# Side-chain preferences of a minibinder against an SRPBCC domain protein

The target was an SRPBCC domain-containing protein from Actinomycetes.

Target sequence: MNSLTKTFSVDRTPEEAFRAITNVRGWWSGEIEGGTETLGDEFTYRVQDIHYSKFRITELVPAKKVSWLVLDSYLSFIHDKEEWTGTTVNFELFERDGRTQLSFTHEGLLPAHECFDVCSDAWGEYINGSLRQLITTGSGLPNSYERDEVIEGVRARESRL

Its site combined strand residues such as Y45, V47 and I50, loops bearing F77 and Y145, and helical stretches around A122 and V154. The binder was a three-helix protein of 64 residues.

Starting binder: MLSRRERRRRFREAIRELIELRDEYEAGKVSHDEARERLEDIVKKYQNPDLRFLWYELSKIRKR

Here is the predicted structure of the unmutated complex.
Amino acid sequence: MNSLTKTFSVDRTPEEAFRAITNVRGWWSGEIEGGTETLGDEFTYRVQDIHYSKFRITELVPAKKVSWLVLDSYLSFIHDKEEWTGTTVNFELFERDGRTQLSFTHEGLLPAHECFDVCSDAWGEYINGSLRQLITTGSGLPNSYERDEVIEGVRARESRL
Amino acid sequence: MLSRRERRRRFREAIRELIELRDEYEAGKVSHDEARERLEDIVKKYQNPDLRFLWYELSKIRKR
């Protein structure tokens, strides 16, 4: 079975799509820490203490390709909590019939993996929803949150097992 | 378009709704299918797919 893939097409240039992809705070999270636009940049994504990922940009071909290596990951709600580590996130751009096609692949994240269904749903909403909207309108739907504020009750209950 | 501050406030509201749903689910007041439907309504209301991750974490606390 193939790695997780999402695709869409837009009536925008590959250059416009490329700029949106690298503006990770504009479509994924306003809480992204680190550089997201230069080869070798490292950045982190975190949702409370339930999802953490650290990335390095390993491929950056203007208007054509962006790749992120997952250096470290934590998904609190699955058994293999580091399931994303060592996988690769790829964005590829193709120009066809005057439109730009974007192909997103989370290479190494497979249907047999515990998080696949929930991760696929989330990637679908961020890629096909938020990123596509950022490309076409200039405004995406990134998340934002204050770290540690509302999940404390869950951690307290866990510690009392 | 929502500001960063407003998105943070909506996230806090969403967490409260998920905790209420978890409590109802653990108490047997809603079925598995009802909880899934309400989860999807919450995700749609707040436009935040990360809430599914949080739900999965919250619901797994009781499955040990």

All structures and binding effects described here were computed, not measured. Each candidate was built from, and compared with, the best design so far, called the parent. Swaps always refer to binder residues.

## The binder's first and third helices

The first candidate combined R8Q, D23S, L54F and E57M. R8 and D23 had formed salt bridges with target E31 and R157, L54 had touched target I50 and I151, and E57 had hydrogen-bonded to target S76. The predicted hold was looser than the parent's. No reliable pose emerged, and the loss could not be assigned to any one swap.

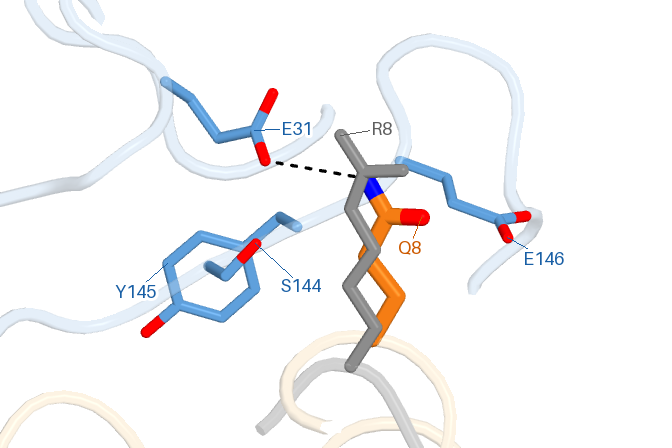
R8Q near target E31, S144, Y145 and E146, with the old side chain gray, the new one orange and target residues blue. Only one of the repeated predictions is pictured each time, with dashes for its possible hydrogen bonds; a bond that most other predictions lack is treated as absent in the text.

F11M replaced a ring that lay against target Q48 and Y145. The swap was predicted to be unfavorable. The binder's placement became uncertain, perhaps because flexible methionine offered less surface than the flat ring.

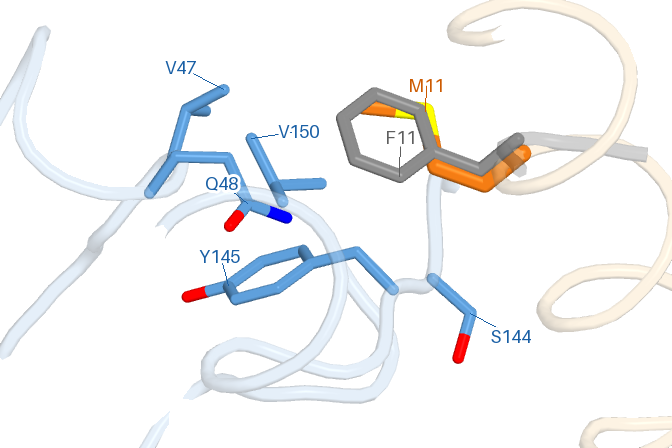
F11M beside target Q48, Y145 and V150.

D50L removed an aspartate hydrogen-bonded to target Y45, Y126 and N143. Modelled engagement was greatly reduced. No dependable complex formed, probably because leucine, though similar in size, cannot accept hydrogen bonds through its side chain.

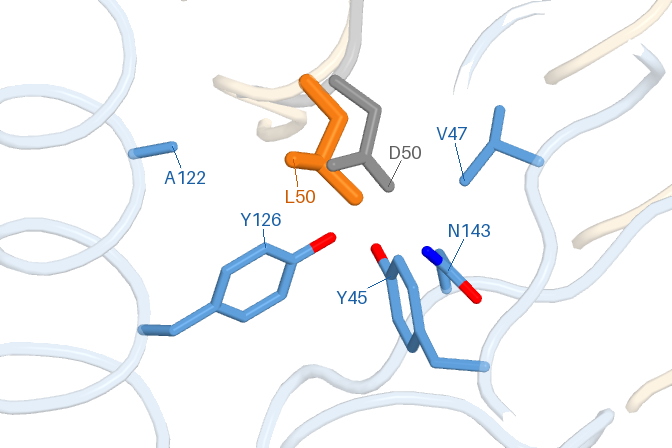
D50L laid onto the parent's pose, near target Y45, Y126 and N143.

R7A and Y56D altered residues resting on target P142 and S144, and on F77, respectively. Following these swaps, the complex showed severely impaired predicted binding. Its geometry was unresolved; either the shortening of R7 or the charge introduced beside target F77 could have contributed.

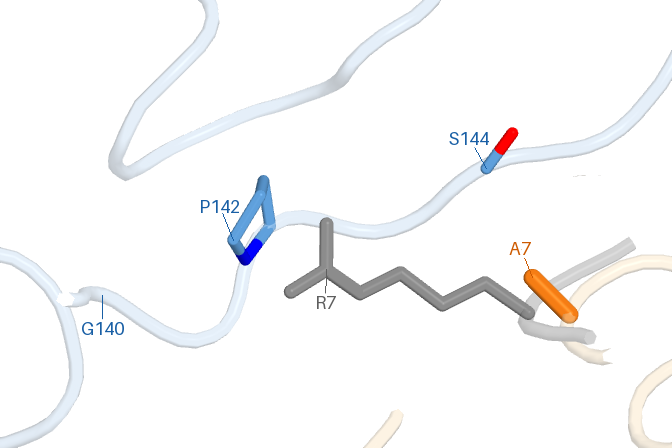
R7A near target G140, P142 and S144.

D50F again replaced the hydrogen-bonding aspartate, this time alongside I61F, at a position without consistent target contact. The pair sharply impaired computed binding. No trustworthy pose resulted, consistent with the loss of D50's polar bonds, although I61F was not tested alone.

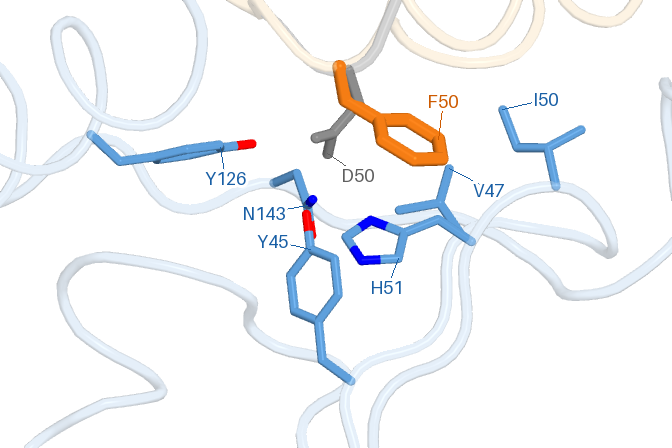
D50F laid onto the parent's pose, among target Y45, V47, Y126 and N143.

## The patch between target F77 and E125

R52Y and F53Y changed adjacent residues. R52 had touched target V118 and paired with E125, while F53 had nestled among target H51, F77, V118, C119 and A122. The predicted hold was firmer, and this candidate became the parent. Y53 kept those neighbors, Y52 lay against target D121, and binder R36 gained a salt bridge to D121. Binder R4 and R8 lost their bridges to target E31, with R4 turning to E146. Keeping one ring while adding another may have improved the fit, but the swaps were not separated.

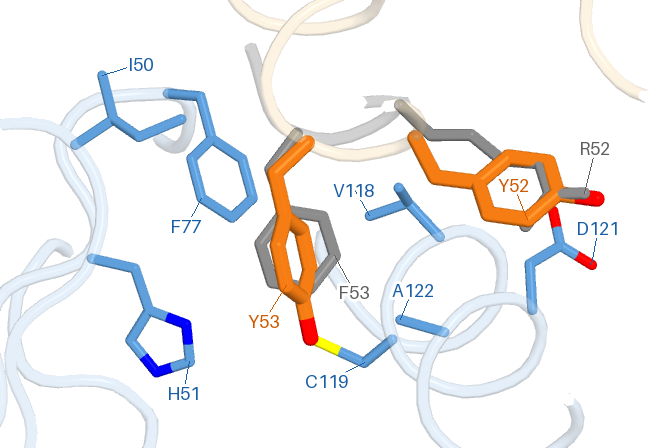
R52Y and F53Y beside target H51, F77, V118, D121 and A122.

Y53N then removed the ring from that pocket. The prediction was unfavorable. The binder could not be placed with confidence, suggesting that a small amide filled the largely hydrophobic site less well than either aromatic residue.

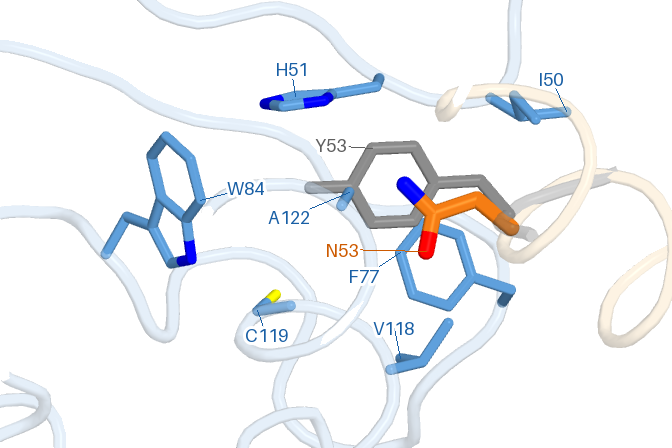
Y53N laid onto the parent's pose, near target H51, F77, V118 and A122.

K44R and Y52D changed a lysine paired with target E125 and the tyrosine against target D121. Predicted engagement fell far below the parent's, and no reliable pose remained. K44R preserved charge, whereas Y52D brought an acid toward two target acids, making repulsion a plausible but unisolated cause.

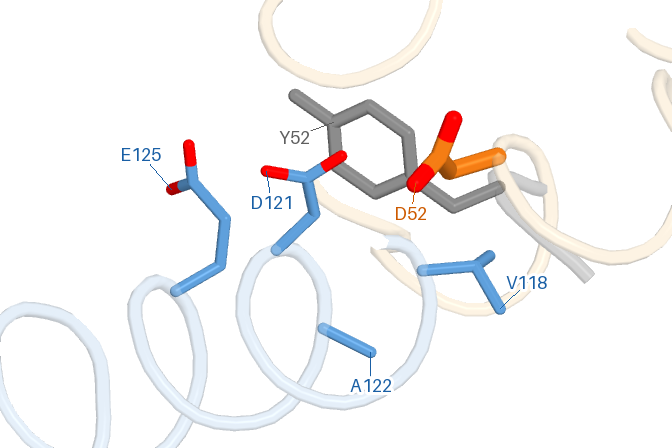
Y52D laid onto the parent's pose, near target D121, A122 and E125.

## The rim and center of the interface

R12F replaced an arginine that only grazed target V150. Following the swap, modelled binding was impaired. F12 found no lasting partner, and binder R8 lost contact with target E146. Removing a positive charge near an acidic loop may have mattered.

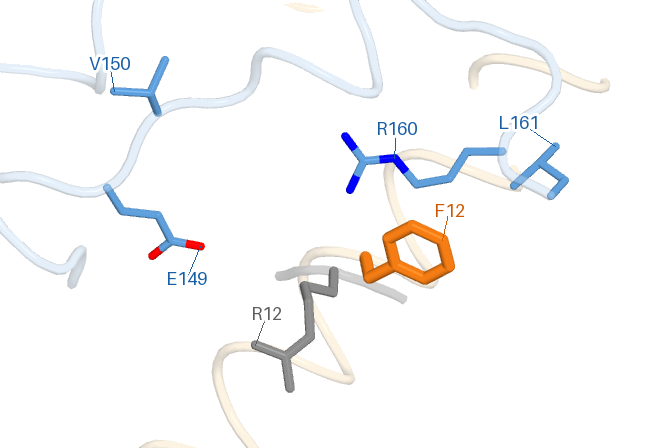
R12F near target E149, V150, R160 and L161.

R36K and P49R altered the arginine paired with target D121 and a proline seated against target A122, E125 and Y126. Together they greatly impaired predicted binding, leaving the pose uncertain. A long, charged arginine may have fitted poorly in the compact proline's place.

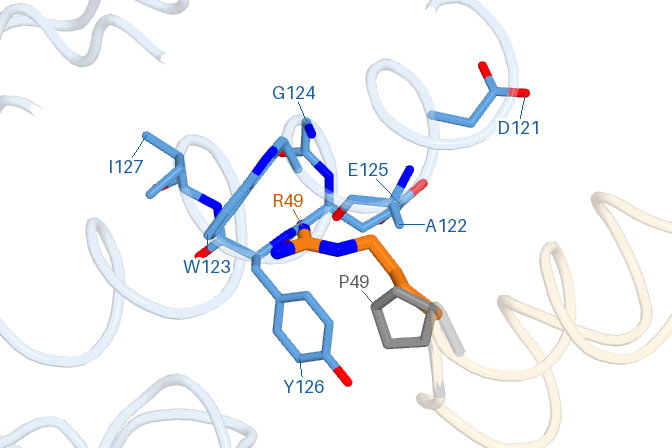
P49R laid onto the parent's pose, near target A122, E125 and Y126.

Q47S and D50N changed a glutamine that brushed target L141 and the aspartate, which in this parent also hydrogen-bonded to target Y145. The predicted hold was far looser, with no dependable pose. Asparagine keeps aspartate's shape but loses its charge, so the result suggested a need for the carboxylate itself, although Q47S may have contributed.

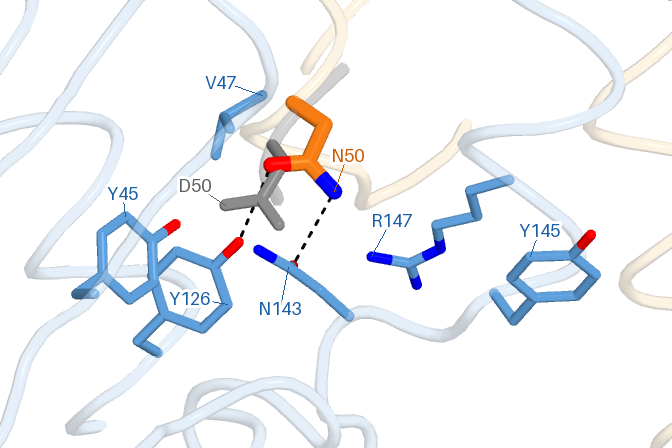
D50N among target Y45, Y126, N143 and Y145.

The next candidate carried R36K, L54I, Y56R and K60R. R36 had paired with target D121, and L54 had touched target I50. Y56 and K60 had both leaned on target F77, hydrogen-bonding to target E114 and the S76 backbone, respectively. The combination was predicted to be favorable and became the parent.

I54 now reached target V47 as well as I50, R56 spanned target F77 and V118, and R60 kept the backbone bond. Binder Y52 and Y53 gained target A122 and L75, respectively, while K36 had no regular partner. Broader packing may explain the gain, though no swap could be credited alone. Since R36K was tolerated here, P49R became the likelier cause of the earlier loss.

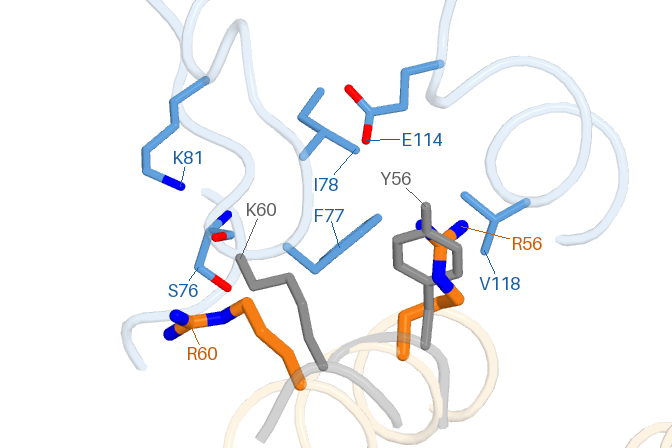
Y56R and K60R near target S76, F77, E114 and V118.

## Contacts along target residues 125 to 158

R7Q and E57D changed an arginine resting on target S144 and a glutamate that touched target I50, hydrogen-bonded to S76 and paired with R155. Computed engagement was reduced. The binder adopted a different pose, with Q7 bonding to target Y126 and N143, and D57 touching target I151. The shorter acid may have been unable to reach its former partners, but the rearrangement obscured each swap's role.

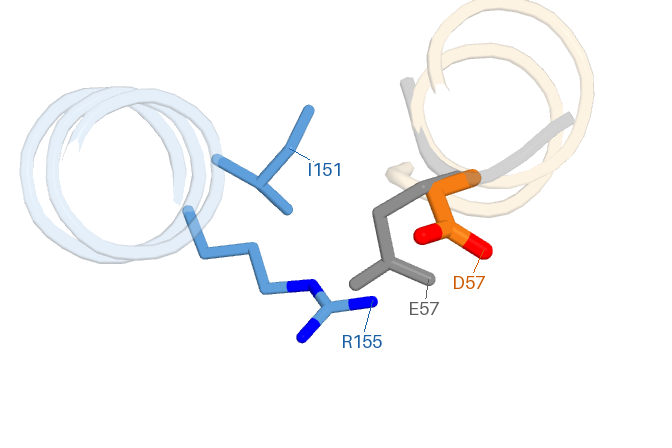
E57D near target I151 and R155, with the parent laid onto the new pose.

I19L exchanged isomeric side chains at a position touching target V154. Following the swap, predicted binding improved, and the candidate became the parent. L19 still touched V154, while binder R7 gained target Y145, and binder R8 and R12 engaged target D148. The local contact did not explain the gain; leucine's shape or greater helix propensity may have settled the first helix.

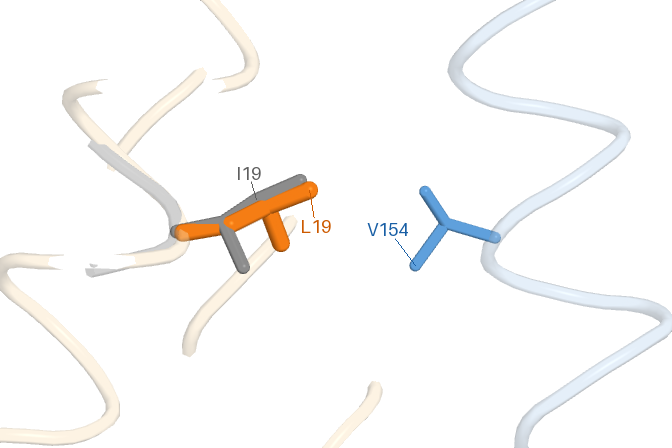
I19L beside target V154.

P49F replaced the proline lying against target E125 and Y126. The change impaired modelled binding. F49 kept both neighbors and added target L141, and binder Y52 gained a hydrogen bond to target E125. However, binder R7 and F11 lost target Y145, and R12 lost target D148. The larger ring may have gained local contact at the expense of the first helix's fit.

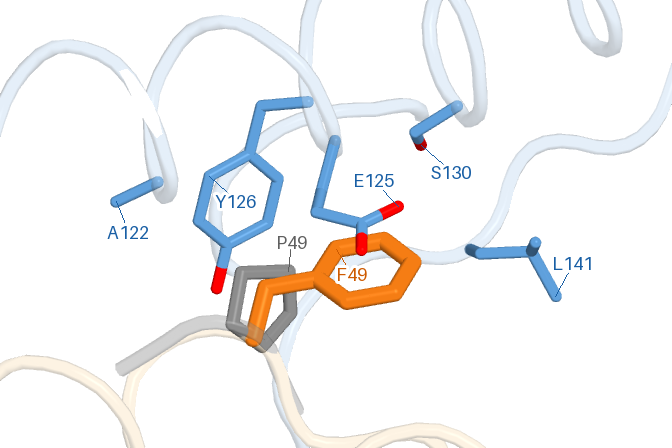
P49F near target E125, Y126 and L141.

R7V and R62H removed two salt bridges, to target E146 and E158, respectively; R7 had also touched target Y145 and bonded to the S144 backbone. The predicted hold was far looser. In an altered pose, V7 met target V47 and H62 scarcely reached E158. Losing both charge pairs probably contributed.

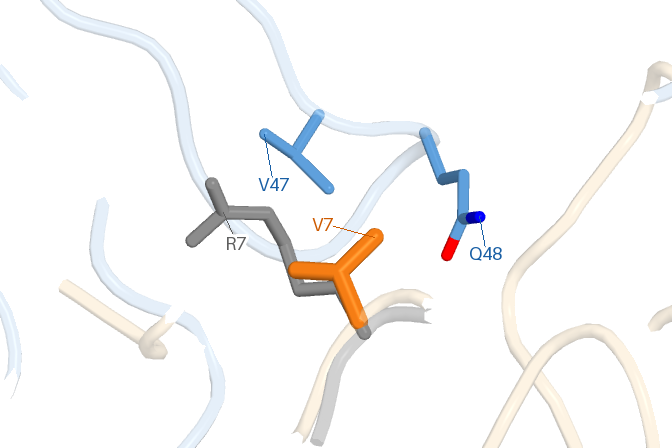
R7V near target V47 and Q48, with the parent laid onto the new pose.

## What the target asked of a binder

The best design carried I19L, R36K, R52Y, F53Y, L54I, Y56R and K60R. Its predicted binding was far better than the starting design's, and its interface was modelled with confidence.

Final binder: MLSRRERRRRFREAIRELLELRDEYEAGKVSHDEAKERLEDIVKKYQNPDLYYIWRELSRIRKR

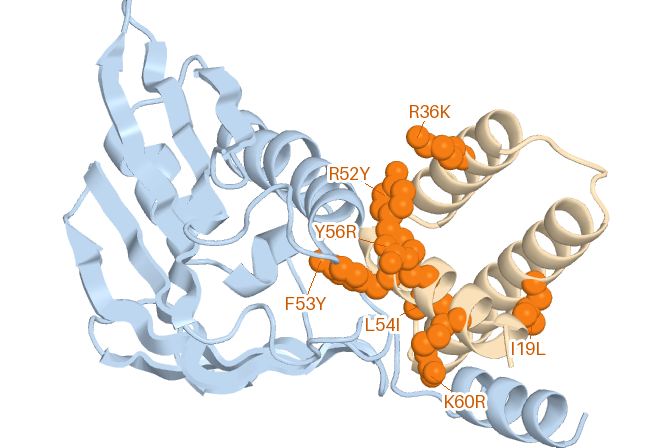
The final complex, with the target pale blue, the binder pale orange and side chains differing from the start as orange spheres.

The predictions favored a center built on binder D50, whose carboxylate bonded to target Y45, Y126, N143 and Y145, and an aromatic residue at 53, set between target H51, F77 and V118. Around these they favored a compact proline at 49, a ring at 11 and leucine at 19. Tyrosine at 52, isoleucine at 54 and arginines at 56 and 60 were supported only in combination.

At the rim, the favored design matched binder R7, R8, R12, R22, K44 and R62 with target acids, and E57 with target S76 and R155, although most of these residues were never changed alone. The predictions argued against neutral residues at 50, a small polar residue at 53 and bulk at 49, and more tentatively against acids at 52 or 56 and the removal of arginine from 7.